User: The target is a four-helix bundle protein from an unclassified Microcoleus, possibly just one domain of it: MSHREQYIWQRGIYLCQLCYELTKSFHPSELYGITSQIRCASVSIPANIAEGYGRVTRQEYIRYLRIALGSLRELDTHLVISEKVGFAAL

The starting binder is a nanobody: QVQLVESGGGLVRPGGSLRLSCAASGSISSFLALGWYRQAPGKQRELVARIINPGNTKYADSVKGRFTISRDNAKNAVYLQMNSLKPEDTAVYYCNAFPVRLLDRDYWGQGTQVTVSS

This is the structural model for those sequences.
Amino acid sequence: MSHREQYIWQRGIYLCQLCYELTKSFHPSELYGITSQIRCASVSIPANIAEGYGRVTRQEYIRYLRIALGSLRELDTHLVISEKVGFAAL
Amino acid sequence: QVQLVESGGGLVRPGGSLRLSCAASGSISSFLALGWYRQAPGKQRELVARIINPGNTKYADSVKGRFTISRDNAKNAVYLQMNSLKPEDTAVYYCNAFPVRLLDRDYWGQGTQVTVSS
């Protein structure tokens, strides 16, 4: 497997770490929705990269990367929402 | 493409202060995290300070209470205020930006030298 695949997994892990650090500052009782959504989407990214890394064919690998990219778009949307409703200033 | 250019480095006596600036050629509002790293000769590059937003900052233990990171999206700039400088802070300081994109690499500046010496 190429070095690039290990790199994007490491980036996914770091992105997830940043999202957990960010959401620690969100209001605890009112943010079980958006906090949970951000964390879930962020965890899904490196998880799907890792799943694709274990696949036999390039097409299967690419399929899991597309799933990870979908979670990334979801996460980006959650981050924008968090900023607009005043939970985070980005 | 965003380019990062550091400035504000130089020679300062122990106990002195410096303010590092990192100018971006494009908007920094699209980066989840911005930070400063440093590398002393013969050592690995290490995190000095990272900012997600004004309420979420992280500092290396060795600089807590002495350094302050800030970001100004309107001016497309990231700053590191360094107070009570020590000889151990001598290093090349690099500006870093982390995009919310899996396929892009981090953006790095070319570095600015900080030397703390009598």
């Amino acid at each position: 497997m190429s070095h690039r695949e290990q790199y994007i997994w490491q980036r996914g892990i770091y992105l997830c770490q940043l999202c957990y650090e960010l959401t620690k500052s969100f209001h605890p009782s009112e943010l079980y929705g958006i906090t949970s959504q951000i964390r879930c989407a962020s965890v899904s990214i490196p998880a799907n990269i890792a799943e694709g890394y274990g696949r036999v064919t390039r097409q299967e690998y690419i399929r899991y990367l597309r799933i990870a990219l979908g979670s990334l778009r979801e996460l980006d949307t959650h981050l924008v929402i968090s900023e607009k409703v005043g939970f985070a200033a980005l | 493409q965003v380019q990062l250019v550091e400035s504000g480095g130089g020679l300062v006596r122990p106990g002195g202060s410096l303010r590092l600036s990192c100018a971006a050629s494009g908007s920094i509002s699209s980066f989840l995290a911005l930070g400063w790293y440093r590398q002393a000769p013969g050592k690995q590059r290490e995190l000095v300070a990272r900012i997600i937003n004004p309420g979420n900052t992280k500092y290396a233990d060795s600089v807590k209470g002495r350094f302050t990171i800030s970001r100004d999206n309107a001016k497309n700039a990231v700053y590191l205020q360094m107070n009570s400088l020590k000889p151990e802070d001598t290093a090349v300081y690099y500006c870093n930006a982390f995009p919310v994109r899996l396929l892009d690499r981090d953006y790095w500046g070319q570095g600015t030298q900080v030397t703390v010496s009598s």

How does it sit?

Expert: Mostly against the target helix bearing Arg11, Tyr14, Leu15, Leu18 and Glu21. The binder's Phe98 lies across the first four, while its Leu32, Ala33 and Ile52 gather around Leu18. Binder Arg50 and Asp106 form salt bridges with Glu21 and Arg11, respectively. Numbering is sequential along each chain, not an antibody scheme. All structures and effects here come from prediction and may not match real binding.

User: This design is the template, and every substitution is in the binder. State how Leu102→Ser/Leu103→Ile/Arg105→Pro alters the interaction. In CDR3, Leu102 rests on target Ile45, Ile49 and Leu72, Leu103 has no stable partner, and Arg105 grazes Tyr7 and Arg11.

Expert: The predicted interaction is diminished. Ser102 only brushes Leu72, while Ile103 reaches Leu69 and Pro105 meets Tyr7. Proline may constrain the loop awkwardly, but the three effects cannot be separated.

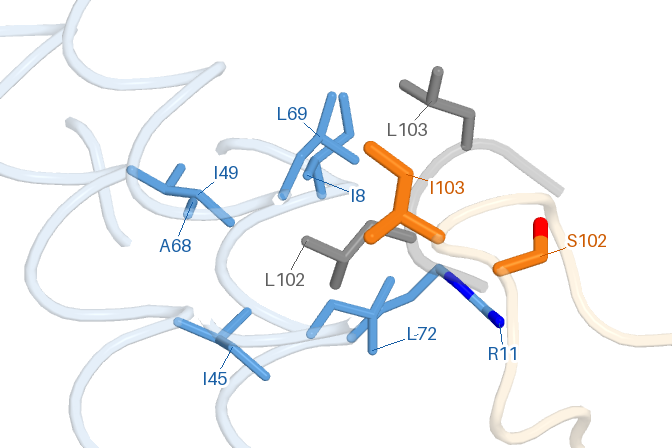
Leu102→Ser and Leu103→Ile near Ile45, Leu69 and Leu72, with old side chains gray, new ones orange and target residues blue. Only one of the repeated predictions is pictured each time, with dashes for its possible hydrogen bonds; the description keeps to bonds found in a majority of the models.

User: Could Ser29→Gly/Leu102→Ile/Asp106→Gly give a tighter hold? Ser29 skims target Leu90, Leu102 has its hydrophobic patch, and Asp106 pairs with Arg11.

Expert: No, the modelled hold is looser. Gly29 loses contact, Ile102 shifts to Arg11 and Leu15, and Gly106 cannot form a salt bridge. Losing that charge pair is a plausible cause.

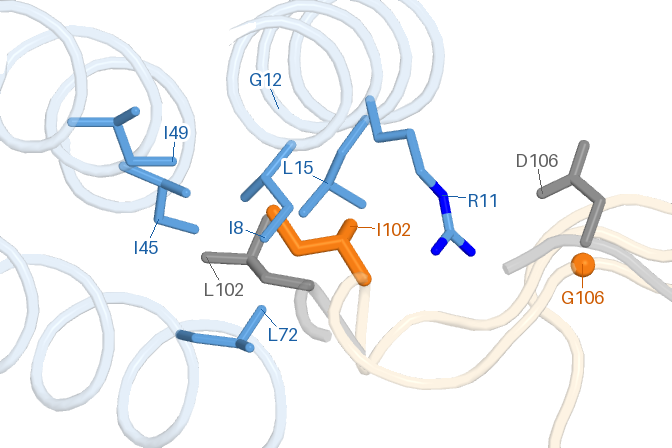
Leu102→Ile and Asp106→Gly with target Arg11, Leu15 and Ile45.

User: What is the expected outcome of Gly55→Arg? This CDR2 glycine makes no lasting contact.

Expert: Probably unchanged binding, so the template stays. Arg55 just reaches target Ser25, apparently too lightly to matter.

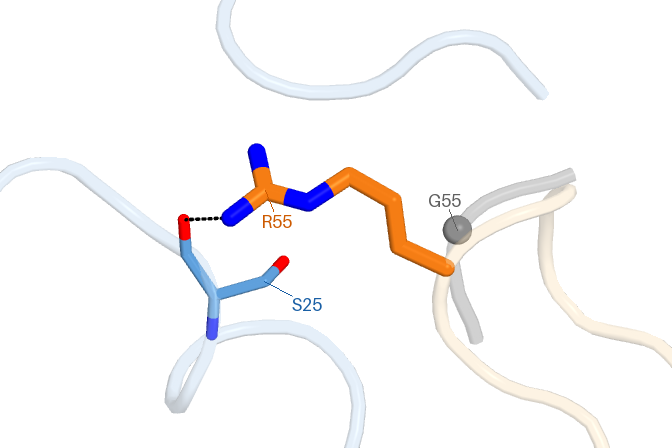
Gly55→Arg beside target Ser25.

User: What comes of Leu32→Arg/Leu103→Met/Asp104→Ser? Leu32 leans on target Leu18, Leu103 is free, and Asp104's backbone hydrogen-bonds to Arg11.

Expert: A large predicted reduction, with no reliable pose to read contacts from. My suspect is Arg32, which would put a charge among the target's leucines, though it is not tested alone.

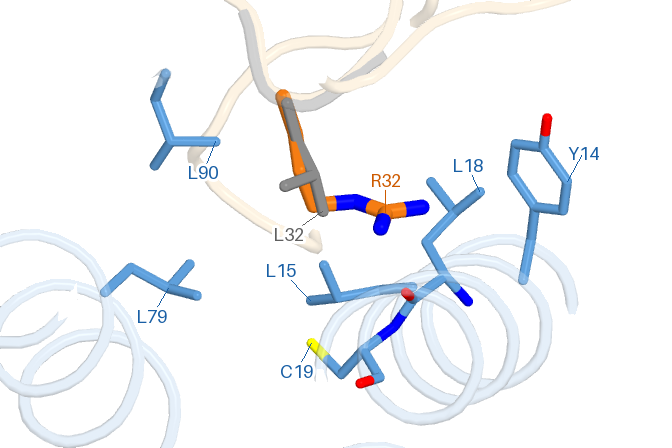
Leu32→Arg laid onto the template's pose, near target Leu15, Leu18 and Leu79.

User: Does binding get worse or better with Leu32→Val/Asn56→Ile/Arg105→Pro? Leu32 touches Leu18, Asn56 hydrogen-bonds to target Glu21's backbone, and Arg105 grazes Tyr7 and Arg11.

Expert: Much worse, the prediction says. Val32 still meets Leu18 and adds Leu15, but Ile56 cannot make Asn56's bond, and the binder's framework Asn73 loses its bond to Leu90. Pro105 remains peripheral. Several small misfits may add up.

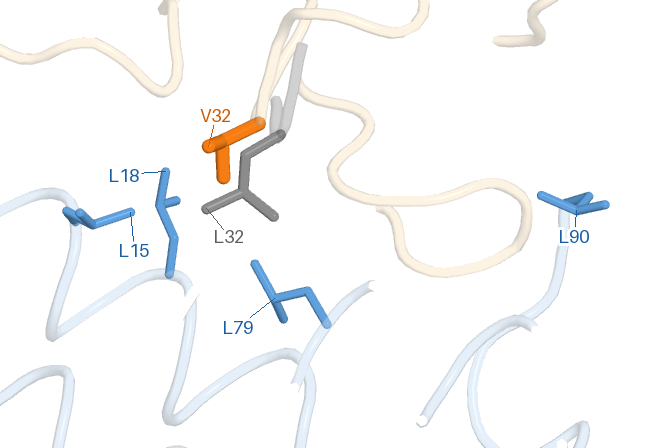
Leu32→Val with target Leu15 and Leu18.

User: Is Phe98→Tyr/Val100→Ala/Asp104→Lys likely to strengthen binding? Phe98 spans Arg11, Tyr14, Leu15 and Leu18, Val100 touches target Leu79, and Asp104 bonds to Arg11 through its backbone.

Expert: No, it probably weakens it greatly. Tyr98 hydrogen-bonds to Arg11's backbone but loses Leu15, Ala100 makes only faint contacts, and binder Ala33 leaves Leu18. Lys104 keeps the backbone bond. Thinner hydrophobic packing could explain the drop.

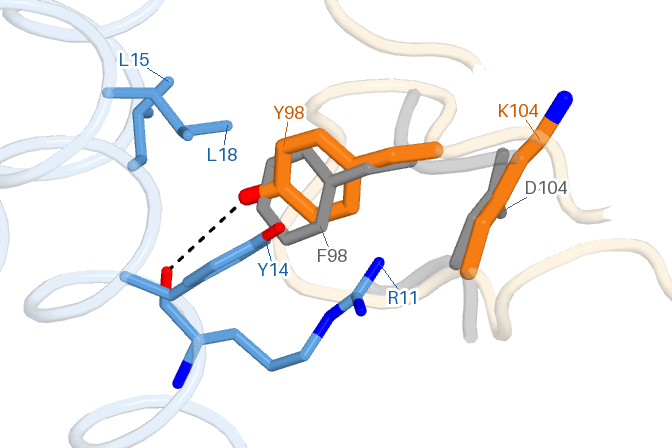
Phe98→Tyr and Asp104→Lys with target Arg11, Tyr14, Leu15 and Leu18.

User: State how Ile52→Leu/Leu102→Glu/Arg105→Lys alters the interaction. Ile52 covers target Leu18 and Leu22, Leu102 sits on Ile45, Ile49 and Leu72, and Arg105 is marginal.

Expert: It leaves the predicted interaction about the same. Leu52 meets Glu21 and Leu22, and Lys105's backbone bonds to Arg11. Glu102 abandons the patch, but neighboring Leu103 settles on Arg11, Gly12 and Leu15, perhaps compensating.

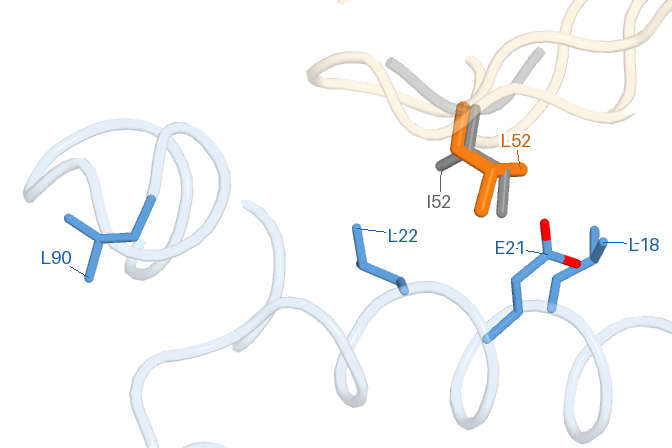
Ile52→Leu with target Leu18, Glu21 and Leu22.

User: Could Arg50→Lys/Asn56→Thr/Phe98→Tyr tighten the hold? Arg50 bonds to Tyr14, lies on Leu18 and pairs with Glu21. Asn56 bonds to Glu21's backbone, and Phe98 spans the helix face.

Expert: No, a far looser hold is predicted. Lys50 keeps only the salt bridge, Tyr98 again loses Leu15, and Thr56 engages Leu22 and Ser25. Lysine lacks arginine's broad guanidinium group, and tyrosine adds a hydroxyl near nonpolar surface. Either could be costly.

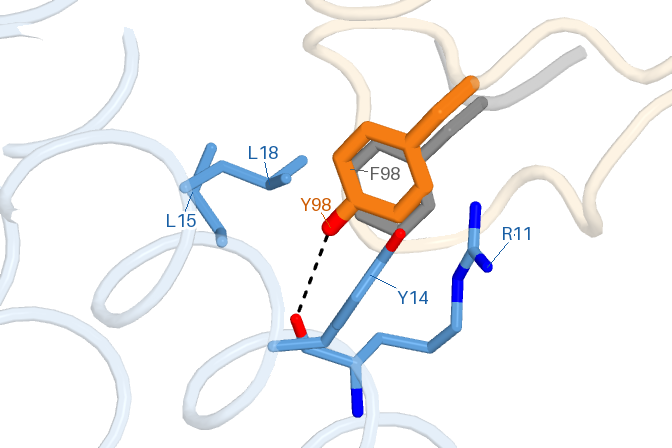
Phe98→Tyr against target Arg11, Tyr14, Leu15 and Leu18.

User: What is the expected outcome of Asn53→Ile? Asn53 lightly touches target Leu22, and Ala88 and Ala89 in the terminal loop.

Expert: Probably unchanged binding. Ile53 lies against all three plus Leu90, so extra contact does not necessarily bring a gain.

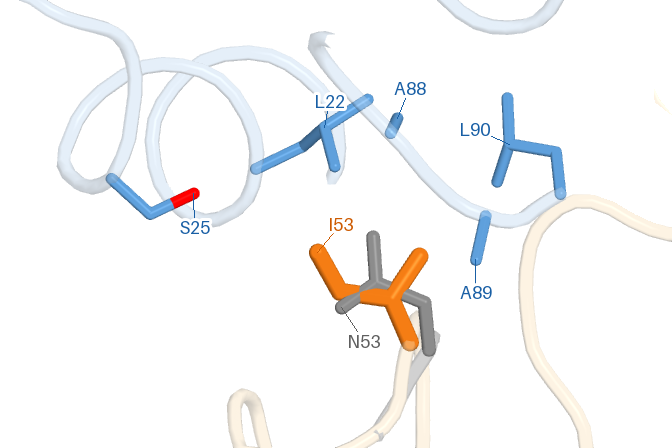
Asn53→Ile with target Leu22, Ala88, Ala89 and Leu90.

User: What comes of Phe98→Leu, replacing the ring over Arg11, Tyr14, Leu15 and Leu18?

Expert: A reduction in predicted binding. Leu98 only skims Arg11 and Leu18, and binder Ala33 loses Leu18. This single substitution suggests that hydrophobicity is not enough, and that the broad, flat ring is needed to cover this face.

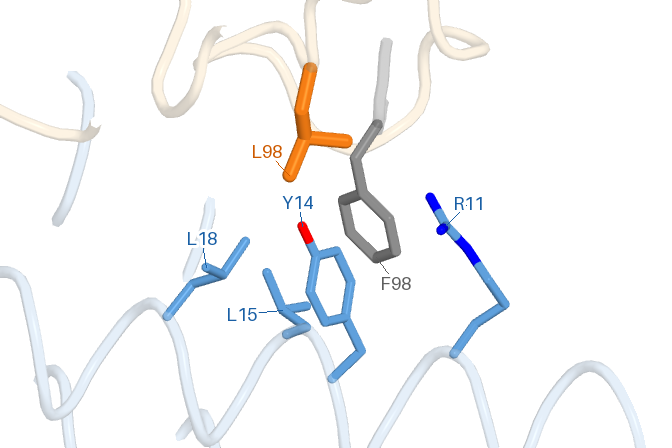
Phe98→Leu with target Arg11, Tyr14, Leu15 and Leu18.

User: Is binding worse or better with Asn56→His, where asparagine bonds to Glu21's backbone?

Expert: Worse, most likely. His56 keeps that bond and adds contact with target Glu21 and Lys24, so the contacts don't explain the loss.

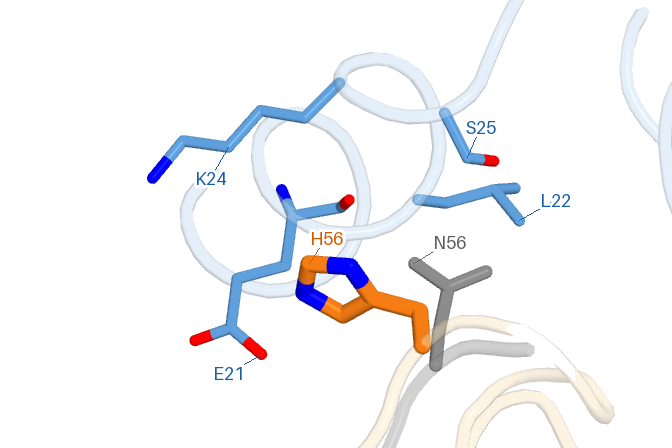
Asn56→His near target Glu21 and Lys24.

User: Is Leu103→Lys likely to strengthen binding? Leu103 has no consistent partner in the template.

Expert: No, it probably weakens it. Lys103 finds no partner either. A positive charge may be unwelcome near the target's Arg4 and Arg11, but no contact shows that.

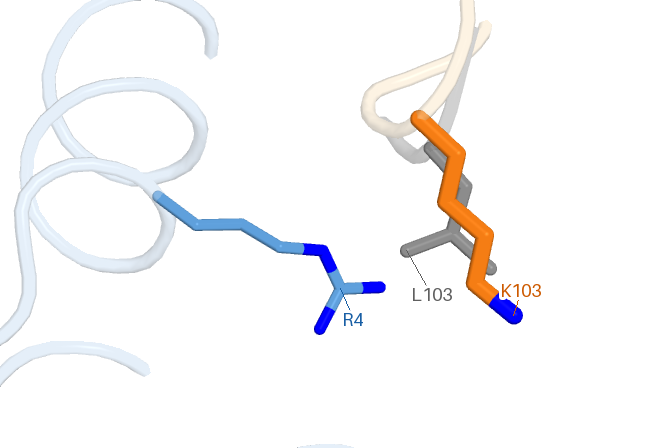
Leu103→Lys with target Arg4.

User: State how Asn53→Asp/Asn56→Thr/Leu102→Asn alters the interaction. Asn53 brushes Leu22, Ala88 and Ala89, Asn56 bonds to Glu21, and Leu102 rests on Ile45, Ile49 and Leu72.

Expert: The predicted interaction is enhanced, and this becomes the template. Asp53 hydrogen-bonds to target Ala89's backbone, Thr56 lies against Glu21, and Asn102 mostly withdraws. Binder Arg50 also gains packing on Tyr14. The new bond may anchor CDR2, although no substitution is isolated. Evidently the binder can do without Leu102's packing.

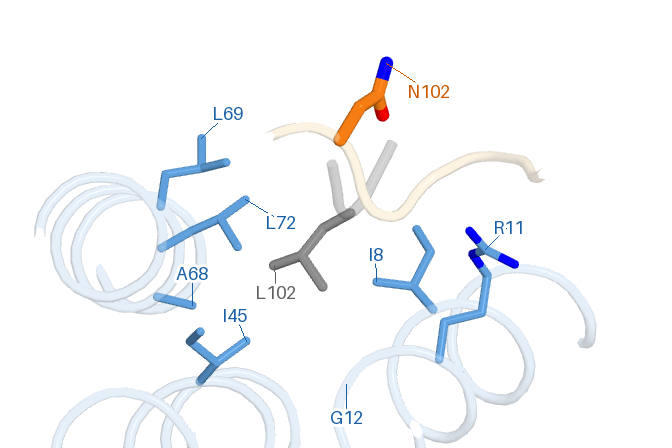
Leu102→Asn near target Arg11, Ile45 and Leu72.

User: Could Ile52→His tighten the hold? Ile52 is the CDR2 residue over Leu18 and Leu22.

Expert: No, the predicted hold is far looser, and no dependable pose emerges. A polar ring probably fits poorly against two leucines, whereas leucine at this position was tolerated in combination.

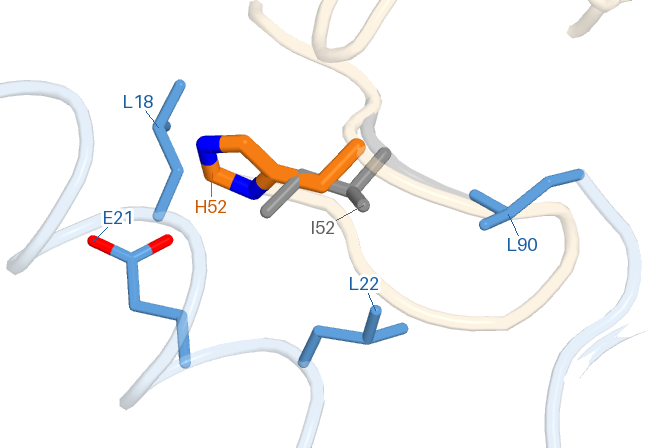
Ile52→His laid onto the template's pose, near target Leu18 and Leu22.

User: What is the expected outcome of Pro99→Tyr? Pro99 hardly reaches Arg11.

Expert: Probably improved binding, and the template takes it. Tyr99 has no persistent target contact, but binder Leu32 gains Leu90 and Asp106 now packs against Arg11. The effect looks indirect, perhaps because CDR3 settles differently without proline.

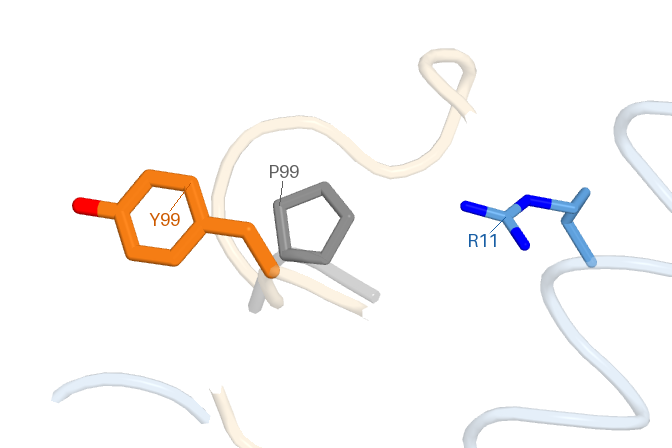
Pro99→Tyr with target Arg11.

User: What comes of Leu103→Ile alone? In this template, Leu103 lies on Arg11, Gly12 and Leu15, with a backbone bond to Arg11.

Expert: No meaningful predicted shift, so it is not kept. Ile103 retains the bond and moves to Leu72, seemingly an even trade of packing.

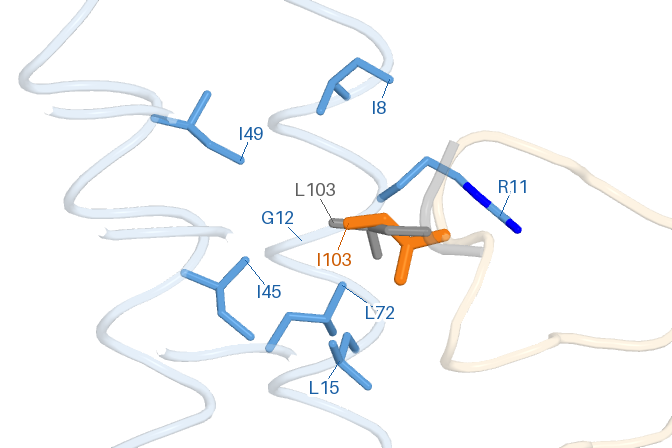
Leu103→Ile with target Arg11, Gly12, Leu15 and Leu72.

User: Is binding worse or better with Gly55→Arg/Val100→Leu/Leu103→Ile? Gly55 is free, Val100 now touches target Leu72 and Asp76, and Leu103 sits as just described.

Expert: Better, most likely, and all three enter the template. Arg55 hydrogen-bonds to Ser25's backbone, Leu100 adds Leu15, and Ile103 meets Ile8 and Leu72, although binder Asp104 loses a salt bridge to Arg4. Arg55 and Ile103 were each neutral alone, which points toward the longer Leu100 filling space between helices. But Arg55 was tried on an earlier template, and the three may cooperate.

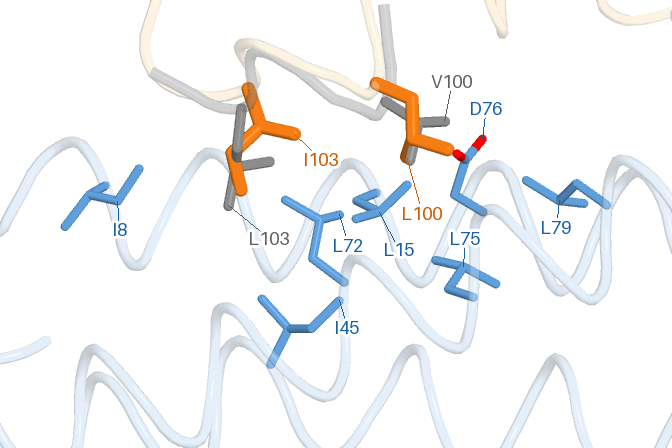
Val100→Leu and Leu103→Ile among target Ile8, Leu15, Leu72 and Asp76.

User: Is Leu34→Val likely to strengthen binding? Leu34, in CDR1, has no regular target contact.

Expert: No, probably neutral, and the template stands. Val34 also stays clear of the target.

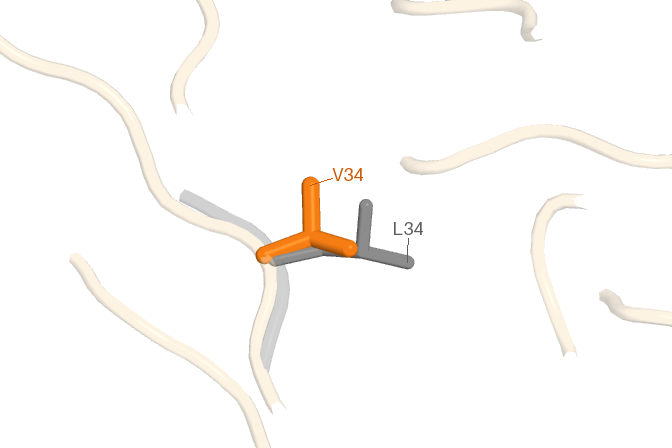
Leu34→Val, with no target residue close enough to draw.

User: Which design comes out best?

Expert: The one carrying Asn53→Asp/Gly55→Arg/Asn56→Thr/Pro99→Tyr/Val100→Leu/Leu102→Asn/Leu103→Ile. It is predicted to bind far better than the start, with a confidently modelled interface: QVQLVESGGGLVRPGGSLRLSCAASGSISSFLALGWYRQAPGKQRELVARIIDPRTTKYADSVKGRFTISRDNAKNAVYLQMNSLKPEDTAVYYCNAFYLRNIDRDYWGQGTQVTVSS

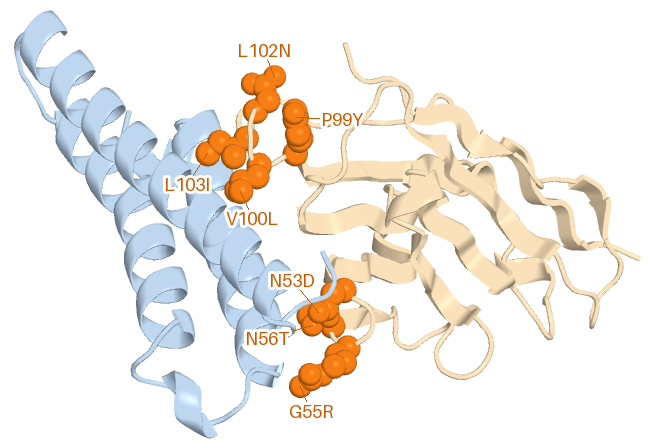
The whole final complex, with the target pale blue, the binder pale orange and side chains that differ from the start as orange spheres.

User: What does this target want from a binder?

Expert: The predictions favor nonpolar cover for its Leu15, Leu18 and Leu22: phenylalanine at binder position 98, with Leu32, Ala33 and an aliphatic residue at 52. Leu100 and Ile103 extend that cover toward target Leu72 and Ile8.

Around this core, they favor binder Arg50 against Tyr14 and Glu21, and Asp106 and the CDR3 backbone against Arg11. Asp53 and Arg55 bond to the target backbone at Ala89 and Ser25, with compact Thr56 alongside. Tyrosine beats proline at 99, and 102 can be polar.

They argue against Leu98, His52, His56 and Lys103, each unfavorable alone. Tyr98, Arg32, Lys50, Pro105 and Gly106 are suspect too, though only from combined rounds. Added contacts are no guarantee, and a new hydrogen bond does not appear to repay lost packing at the center.